# Designing a minibinder against a Liquorilactobacillus universal stress protein

The target is a universal stress protein from Liquorilactobacillus.

Target sequence: MYKNILIGIDGSKQAKQAFEVGCNLAKVLSAKVSLLWVVNRDRSMDVSFGVGAEFYQDVADQAKEKIKPYQDAAKEKGVEVKAEVLIGNVKEVLSDTYPKEHQIDLIVIGQTGMNSIEKVVVGSHTSYVVRNSACDVLVVK

Starting binder: GKKKEEKFLEVELHKKKKGGRFVIEIEIFVADGDEFSITSTYYIEAKSEEEEARVIIEKLEEVREERRQ

Backbone model:
Amino acid sequence: MYKNILIGIDGSKQAKQAFEVGCNLAKVLSAKVSLLWVVNRDRSMDVSFGVGAEFYQDVADQAKEKIKPYQDAAKEKGVEVKAEVLIGNVKEVLSDTYPKEHQIDLIVIGQTGMNSIEKVVVGSHTSYVVRNSACDVLVVK
Amino acid sequence: GKKKEEKFLEVELHKKKKGGRFVIEIEIFVADGDEFSITSTYYIEAKSEEEEARVIIEKLEEVREERRQ
């Protein structure tokens, strides 16, 4: 059914749960997994915070260290996995550019950032990915 | 014009303290623009991570088939 699964990672508890579910699916399906940590860079944020490329590269370097345990855990489960950290617009990367380039047929994401909204809860990035992705999306709570 | 409804699965993994059993709450959401509503909720007890995955895969397939209609 699915052959190439994208799992969005951001260090949150929800992303960790998405990782666990996504790897379990990949194991059953014998699917390849792409672990992707997108360091979100929005030009409006650059203006608001007065930061440049060096800041984002520092964040990306930290993410590269933080993604290693996920890659190791996936390998321990017997899942074919690659891990990548990218700087970019998280919504566009997850919903469009990465899936097209890597033939992703399932995106697995959590609710990023916030434990938050009890009644109907989709973070803004998750909402965008669901609405704009050409492939199937699984949201893990 | 009217756009096709987009559905997705939201899975909440509940692990019981005793016995390590997994209770899977599966919610199927419909998205129309920026609004989301739940159309179905399922509670499934899975005895293993493999069973959990197979139940989720089954629901994903059902949602995909509904989207193609």

Every structure and change in binding described here is a computational prediction, not a measurement.

## The binder's second helix and the loop near target Arg131

What happens when the binder takes glycine 33 to alanine, glutamate 61 to glutamine and arginine 64 to lysine? Predicted affinity decreases. Position 33 loses its backbone hydrogen bond to target Arg131. On the second helix, Gln61 still touches target Met1, while Lys64 keeps the salt bridge to target Asp136 but leaves Tyr2. The pose shifts, and no single mutation can be blamed.

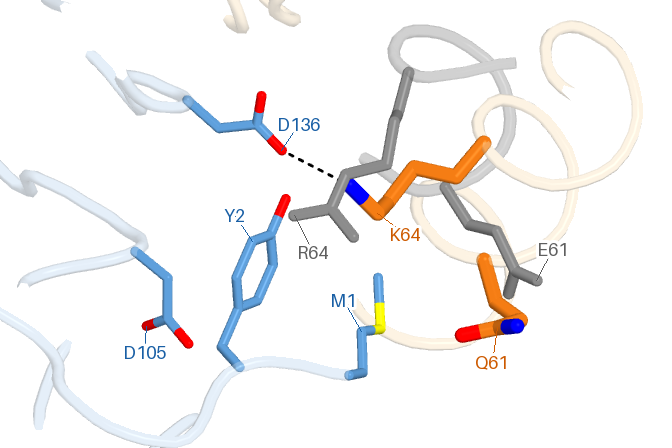
Arginine 64 to lysine and glutamate 61 to glutamine near target Met1, Tyr2 and Asp136, with old side chains gray, new ones orange and target residues blue. The close-ups each come from a single predicted structure, whose polar contacts are dashed; the description keeps to bonds found in a majority of the models.

How do glutamate 52 to histidine and leucine 60 to valine fare? They are predicted to impair binding severely, and no reliable pose emerges. Glu52 only grazes target Asn24, but Leu60 rests against target Tyr2, Leu106 and Leu138. The shorter valine may underfill that hydrophobic patch.

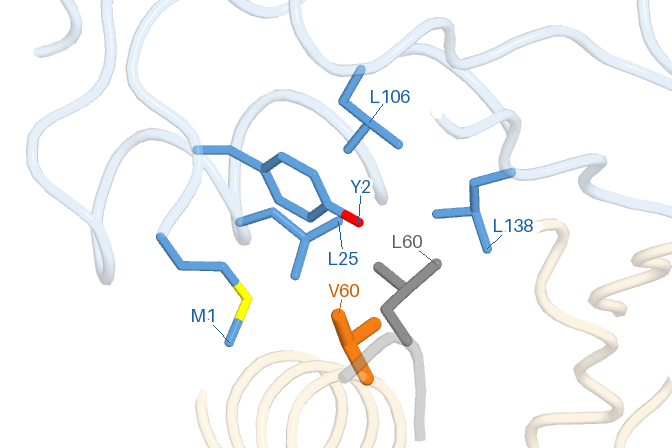
Leucine 60 to valine beside target Tyr2, Leu106 and Leu138.

What if glycine 33 to alanine is paired with glutamate 52 to aspartate? Predicted affinity is lower, so the starting binder remains the working design. Asp52 gives up only a faint contact, while Ala33 again lacks the hydrogen bond to target Arg131. Glycine may allow a loop shape that alanine disfavors.

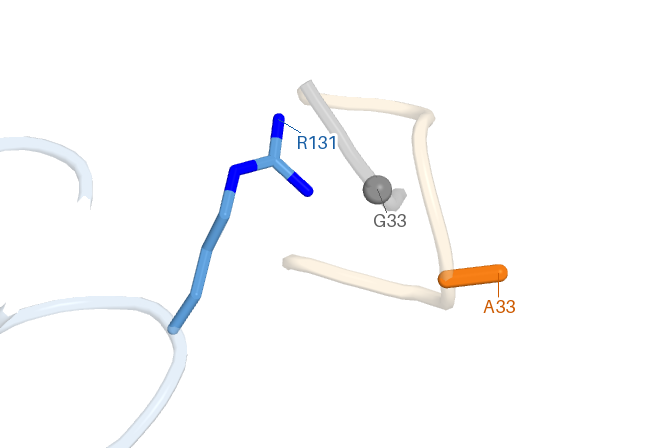
Glycine 33 to alanine next to target Arg131.

## The binder's first strand and neighboring positions

What comes of leucine 9 to isoleucine, glutamate 12 to alanine and alanine 31 to proline? Predicted affinity is essentially unchanged, and the mutations are not kept. Ile9 touches target Val130 instead of Leu138. The backbone pairing with target Val139 leaves position 9 and appears at Ala12, which may compensate. Position 31 makes no lasting contact either way.

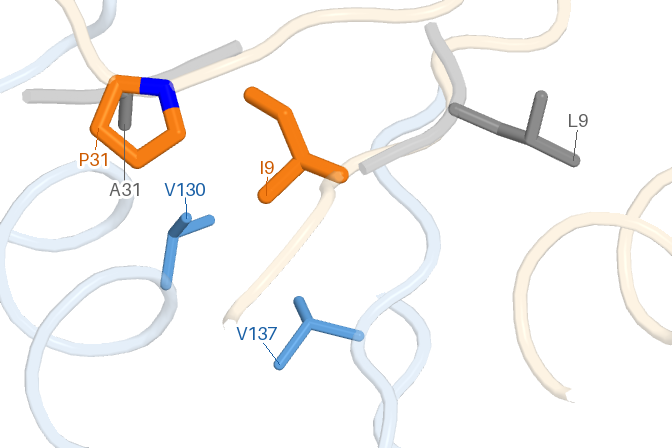
Leucine 9 to isoleucine and alanine 31 to proline with target Val130 and Val137, the old binder overlaid on the new pose.

What do glutamate 12 to tryptophan, leucine 13 to glutamate and glutamate 61 to aspartate do? This round is predicted to impair binding. Trp12 lies against target Lys141 as glutamate did, and position 13 still only brushes it. The shorter Asp61 hardly reaches target Met1. Binder Leu60 loses target Leu138, which may outweigh a new hydrogen bond from binder Arg64 to target Tyr2.

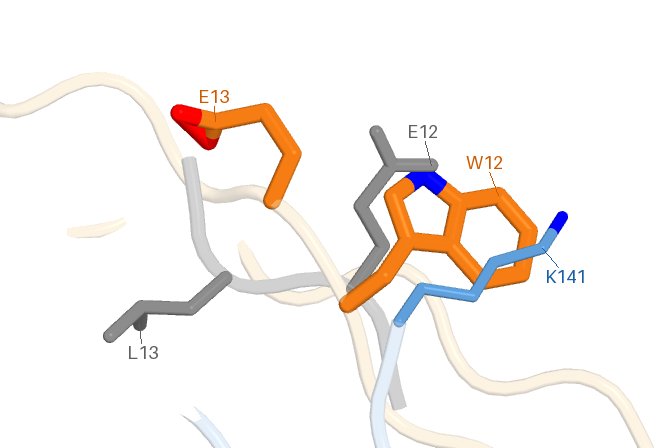
Glutamate 12 to tryptophan and leucine 13 to glutamate beside target Lys141.

How does the binder respond to phenylalanine 8 to histidine with isoleucine 57 to methionine? Predicted affinity falls sharply. In a shifted pose, His8 trades hydrophobic packing on target Val130 and Val139 for a hydrogen bond to the Val130 backbone and contact with Cys135. Met57 gains target Met1 but loses Leu25. Either loss of nonpolar contact could matter.

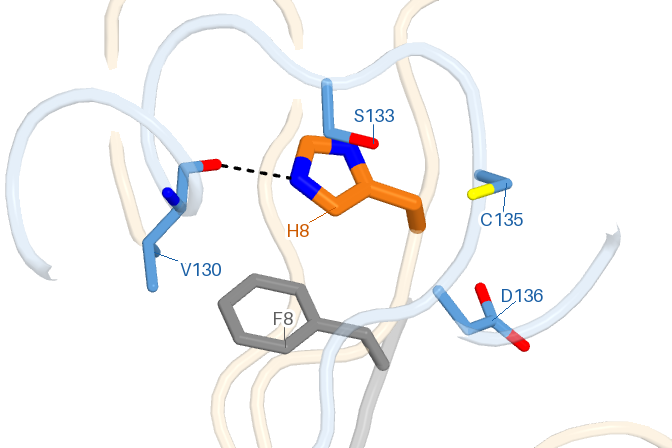
Phenylalanine 8 to histidine near target Val130 and Cys135, the old binder overlaid on the new pose.

What about glycine 1 to asparagine and glutamate 10 to arginine? Predicted affinity increases, and this becomes the working design. Position 1 stays off the target, making arginine the likelier cause. Glu10 lay against target Val139 and Lys141, whereas Arg10 packs against Val130 and Val137 and hydrogen-bonds to the backbone of Val130, Ser133 and Cys135. Arginine's hydrogen-bond donors suit such a cluster of carbonyl oxygens, which glutamate cannot satisfy. The strand slides, bringing binder Phe8 onto target Ala134 and Cys135.

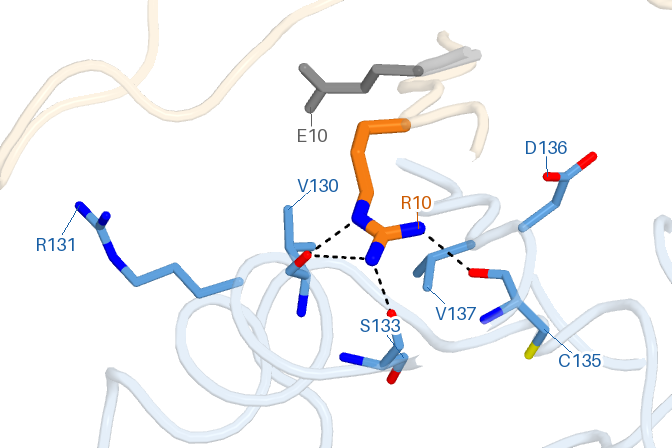
Glutamate 10 to arginine among target Val130, Ser133, Cys135 and Val137, the old binder overlaid on the new pose.

Where do lysine 2 to proline and phenylalanine 8 to lysine lead? Predicted affinity is much lower. Position 2 has no lasting target contact. Lys8 keeps target Ala134 but loses Cys135, and binder Gly33 no longer bonds to target Arg131. A flexible, charged chain may cover this loop less well than an aromatic ring.

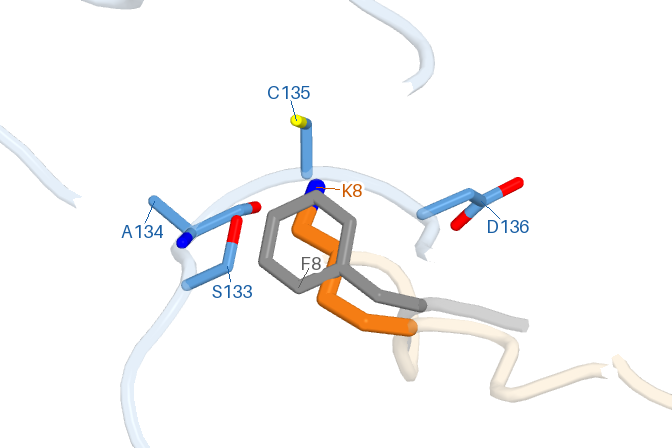
Phenylalanine 8 to lysine beside target Ala134 and Cys135.

What follows from glutamate 12 to leucine, histidine 14 to serine and isoleucine 57 to leucine? Together they are predicted to improve binding, and all enter the working design. Leu12 gives up a salt bridge to target Lys141 but packs against it and Val139, while binder Glu27 now pairs with that lysine. Ser14 touches Lys141 as histidine did. Leu57 adds target Tyr2 to its contacts with Leu25, Val28 and Leu29. Broader hydrophobic coverage is a plausible reason.

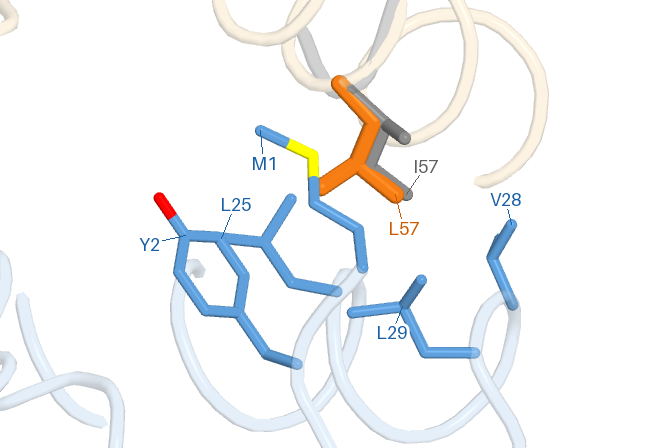
Isoleucine 57 to leucine among target Tyr2, Leu25, Val28 and Leu29.

## The edges of the interface and the strand pairing

What is the effect of aspartate 34 to tyrosine and glutamate 49 to tyrosine? Predicted affinity drops steeply. Tyr34 lacks aspartate's backbone hydrogen bond to target Arg131. Uncharged Tyr49 cannot keep the salt bridge to target Lys77 and merely skims Asn24. The rings seem to offer little in exchange for these polar links.

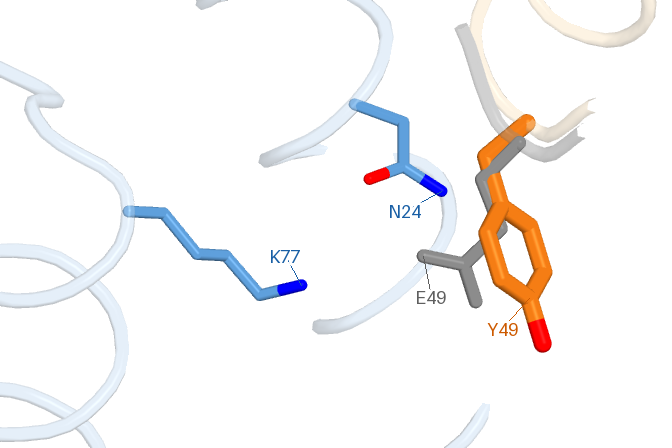
Glutamate 49 to tyrosine near target Asn24 and Lys77.

What happens with valine 11 to alanine, alanine 31 to lysine and glutamate 62 to alanine? Binding is predicted to be greatly impaired. The pose changes, and position 11 loses its backbone pairing with target Val137 and Val139 and its contact with Leu138. Position 31 moves from target Arg131 to the Ser133–Asp136 stretch, where lysine may compete with binder Phe8, which is displaced. Position 62 stays clear of the target.

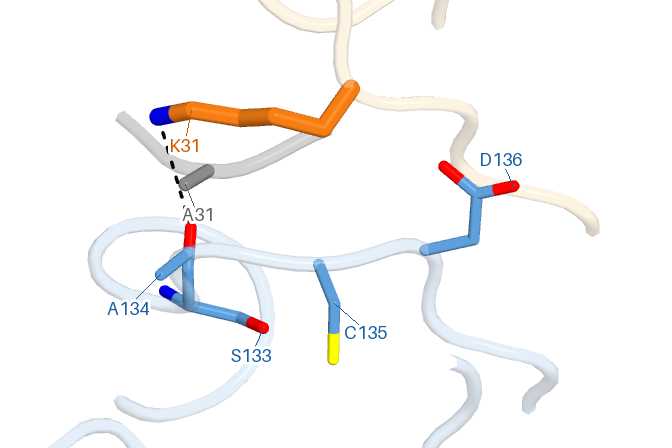
Alanine 31 to lysine along target Ser133 to Asp136, the old binder overlaid on the new pose.

How does phenylalanine 8 to lysine do alongside lysine 17 to threonine and aspartate 32 to glutamate? Predicted affinity decreases markedly. Positions 17 and 32 make no sustained target contact. Lys8 only grazes target Ala134 and Asp136, pointing again to the missing ring.

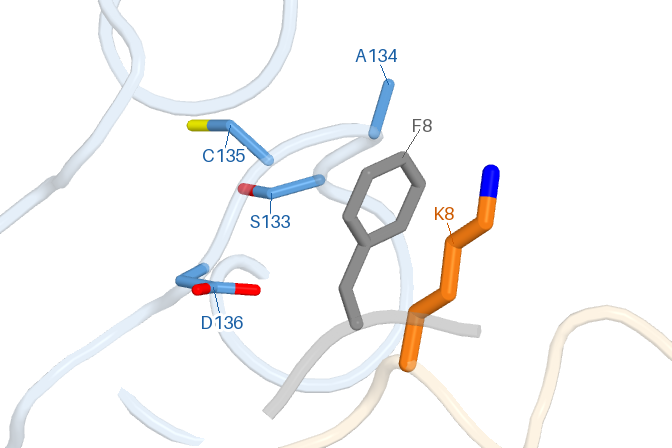
Phenylalanine 8 to lysine near target Ala134 and Asp136.

And phenylalanine 8 to lysine with isoleucine 24 to valine and glutamate 50 to lysine? Predicted affinity is far lower. Lys8 retains target Ala134 and Cys135, position 24 stays off the target, and position 50 still brushes target Val28, so these contacts do not explain the drop. Elsewhere, binder Glu27 loses target Lys141 and Leu57 loses target Tyr2. Lys8 is the common suspect across its rounds, though never tested alone.

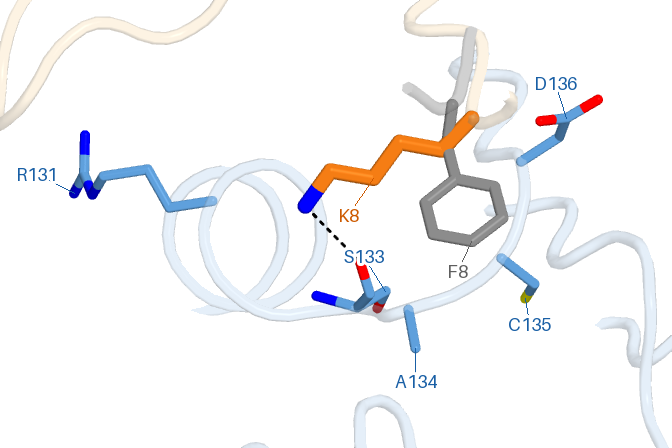
Phenylalanine 8 to lysine against target Ala134 and Cys135.

What if valine 11 to alanine comes with valine 63 to threonine? Predicted affinity holds about level, and the working design stays as it is. Ala11 loses target Leu138 but keeps the backbone pairing with Val137 and Val139, and position 63 is off the interface. Alanine 11 alone therefore probably does not explain the earlier rearrangement.

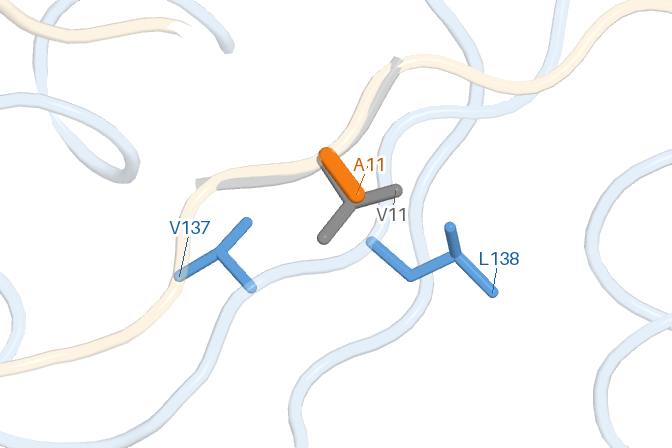
Valine 11 to alanine beside target Val137 and Leu138.

## Where strand and helix meet the target

What do leucine 9 to tyrosine and alanine 53 to leucine bring? They are predicted to impair binding heavily, leaving no dependable pose. Leu9 pairs through its backbone with target Asp136 and Val137, and Ala53 sits against target Asn24, Leu25 and Val28. Either larger side chain might crowd its site.

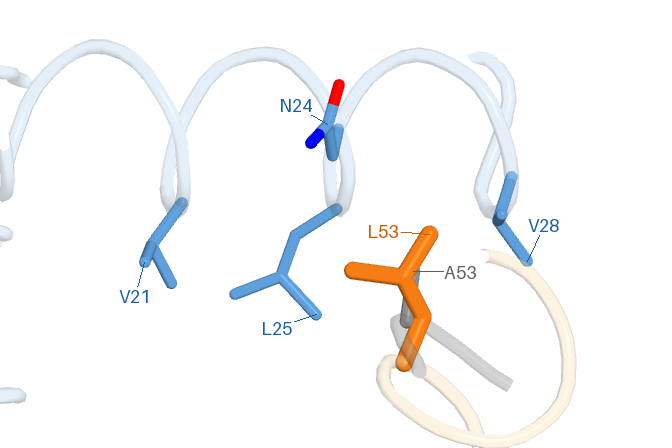
Alanine 53 to leucine facing target Asn24, Leu25 and Val28.

How do leucine 13 to tryptophan and leucine 57 to tryptophan turn out? Predicted affinity decreases greatly. Trp13 loses target Leu138 and the backbone pairing with Val139 and Lys141. Trp57 reaches target Met1 but leaves Tyr2 and Leu25. The binder shifts, suggesting that at least one ring is too bulky.

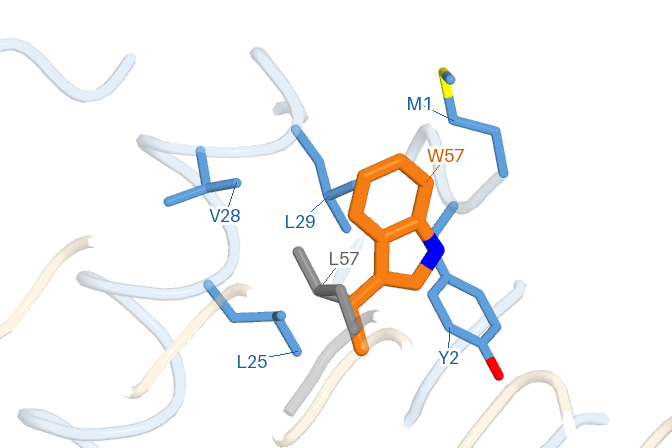
Leucine 57 to tryptophan among target Met1, Tyr2, Leu25, Val28 and Leu29.

## What the target wants

The best design carries Asn1, Arg10, Leu12, Ser14 and Leu57. Its predicted affinity is much higher than the starting binder's, and its interface is modelled with confidence.

Final binder: NKKKEEKFLRVLLSKKKKGGRFVIEIEIFVADGDEFSITSTYYIEAKSEEEEARVILEKLEEVREERRQ

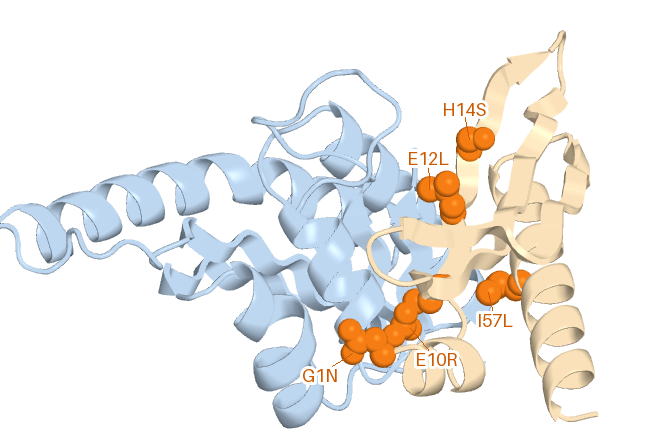
The final complex, with the target pale blue, the binder pale orange and side chains that differ from the start as orange spheres.

The predictions favor a binder whose residues 9 to 13 pair backbone to backbone with target Asp136 to Lys141. They favor arginine at binder position 10 for the carbonyls of target Val130, Ser133 and Cys135, phenylalanine at 8 over target Ala134 and Cys135, and leucines at 12 and 13. Position 11 appears to tolerate valine or alanine.

On the binder's second helix, they favor a small Ala53 and aliphatic Leu57 against target Leu25 and Val28, with Leu60 retained. At the edges, binder Gly33 and Asp34 hold target Arg131 through their backbones, while Glu27 and Glu49 balance target Lys141 and Lys77.

The changes to avoid, each seen only in combination, are lysine or histidine at binder position 8, alanine at 33, valine at 60, tyrosine at 34 or 49, and bulkier side chains at 9, 13, 53 or 57.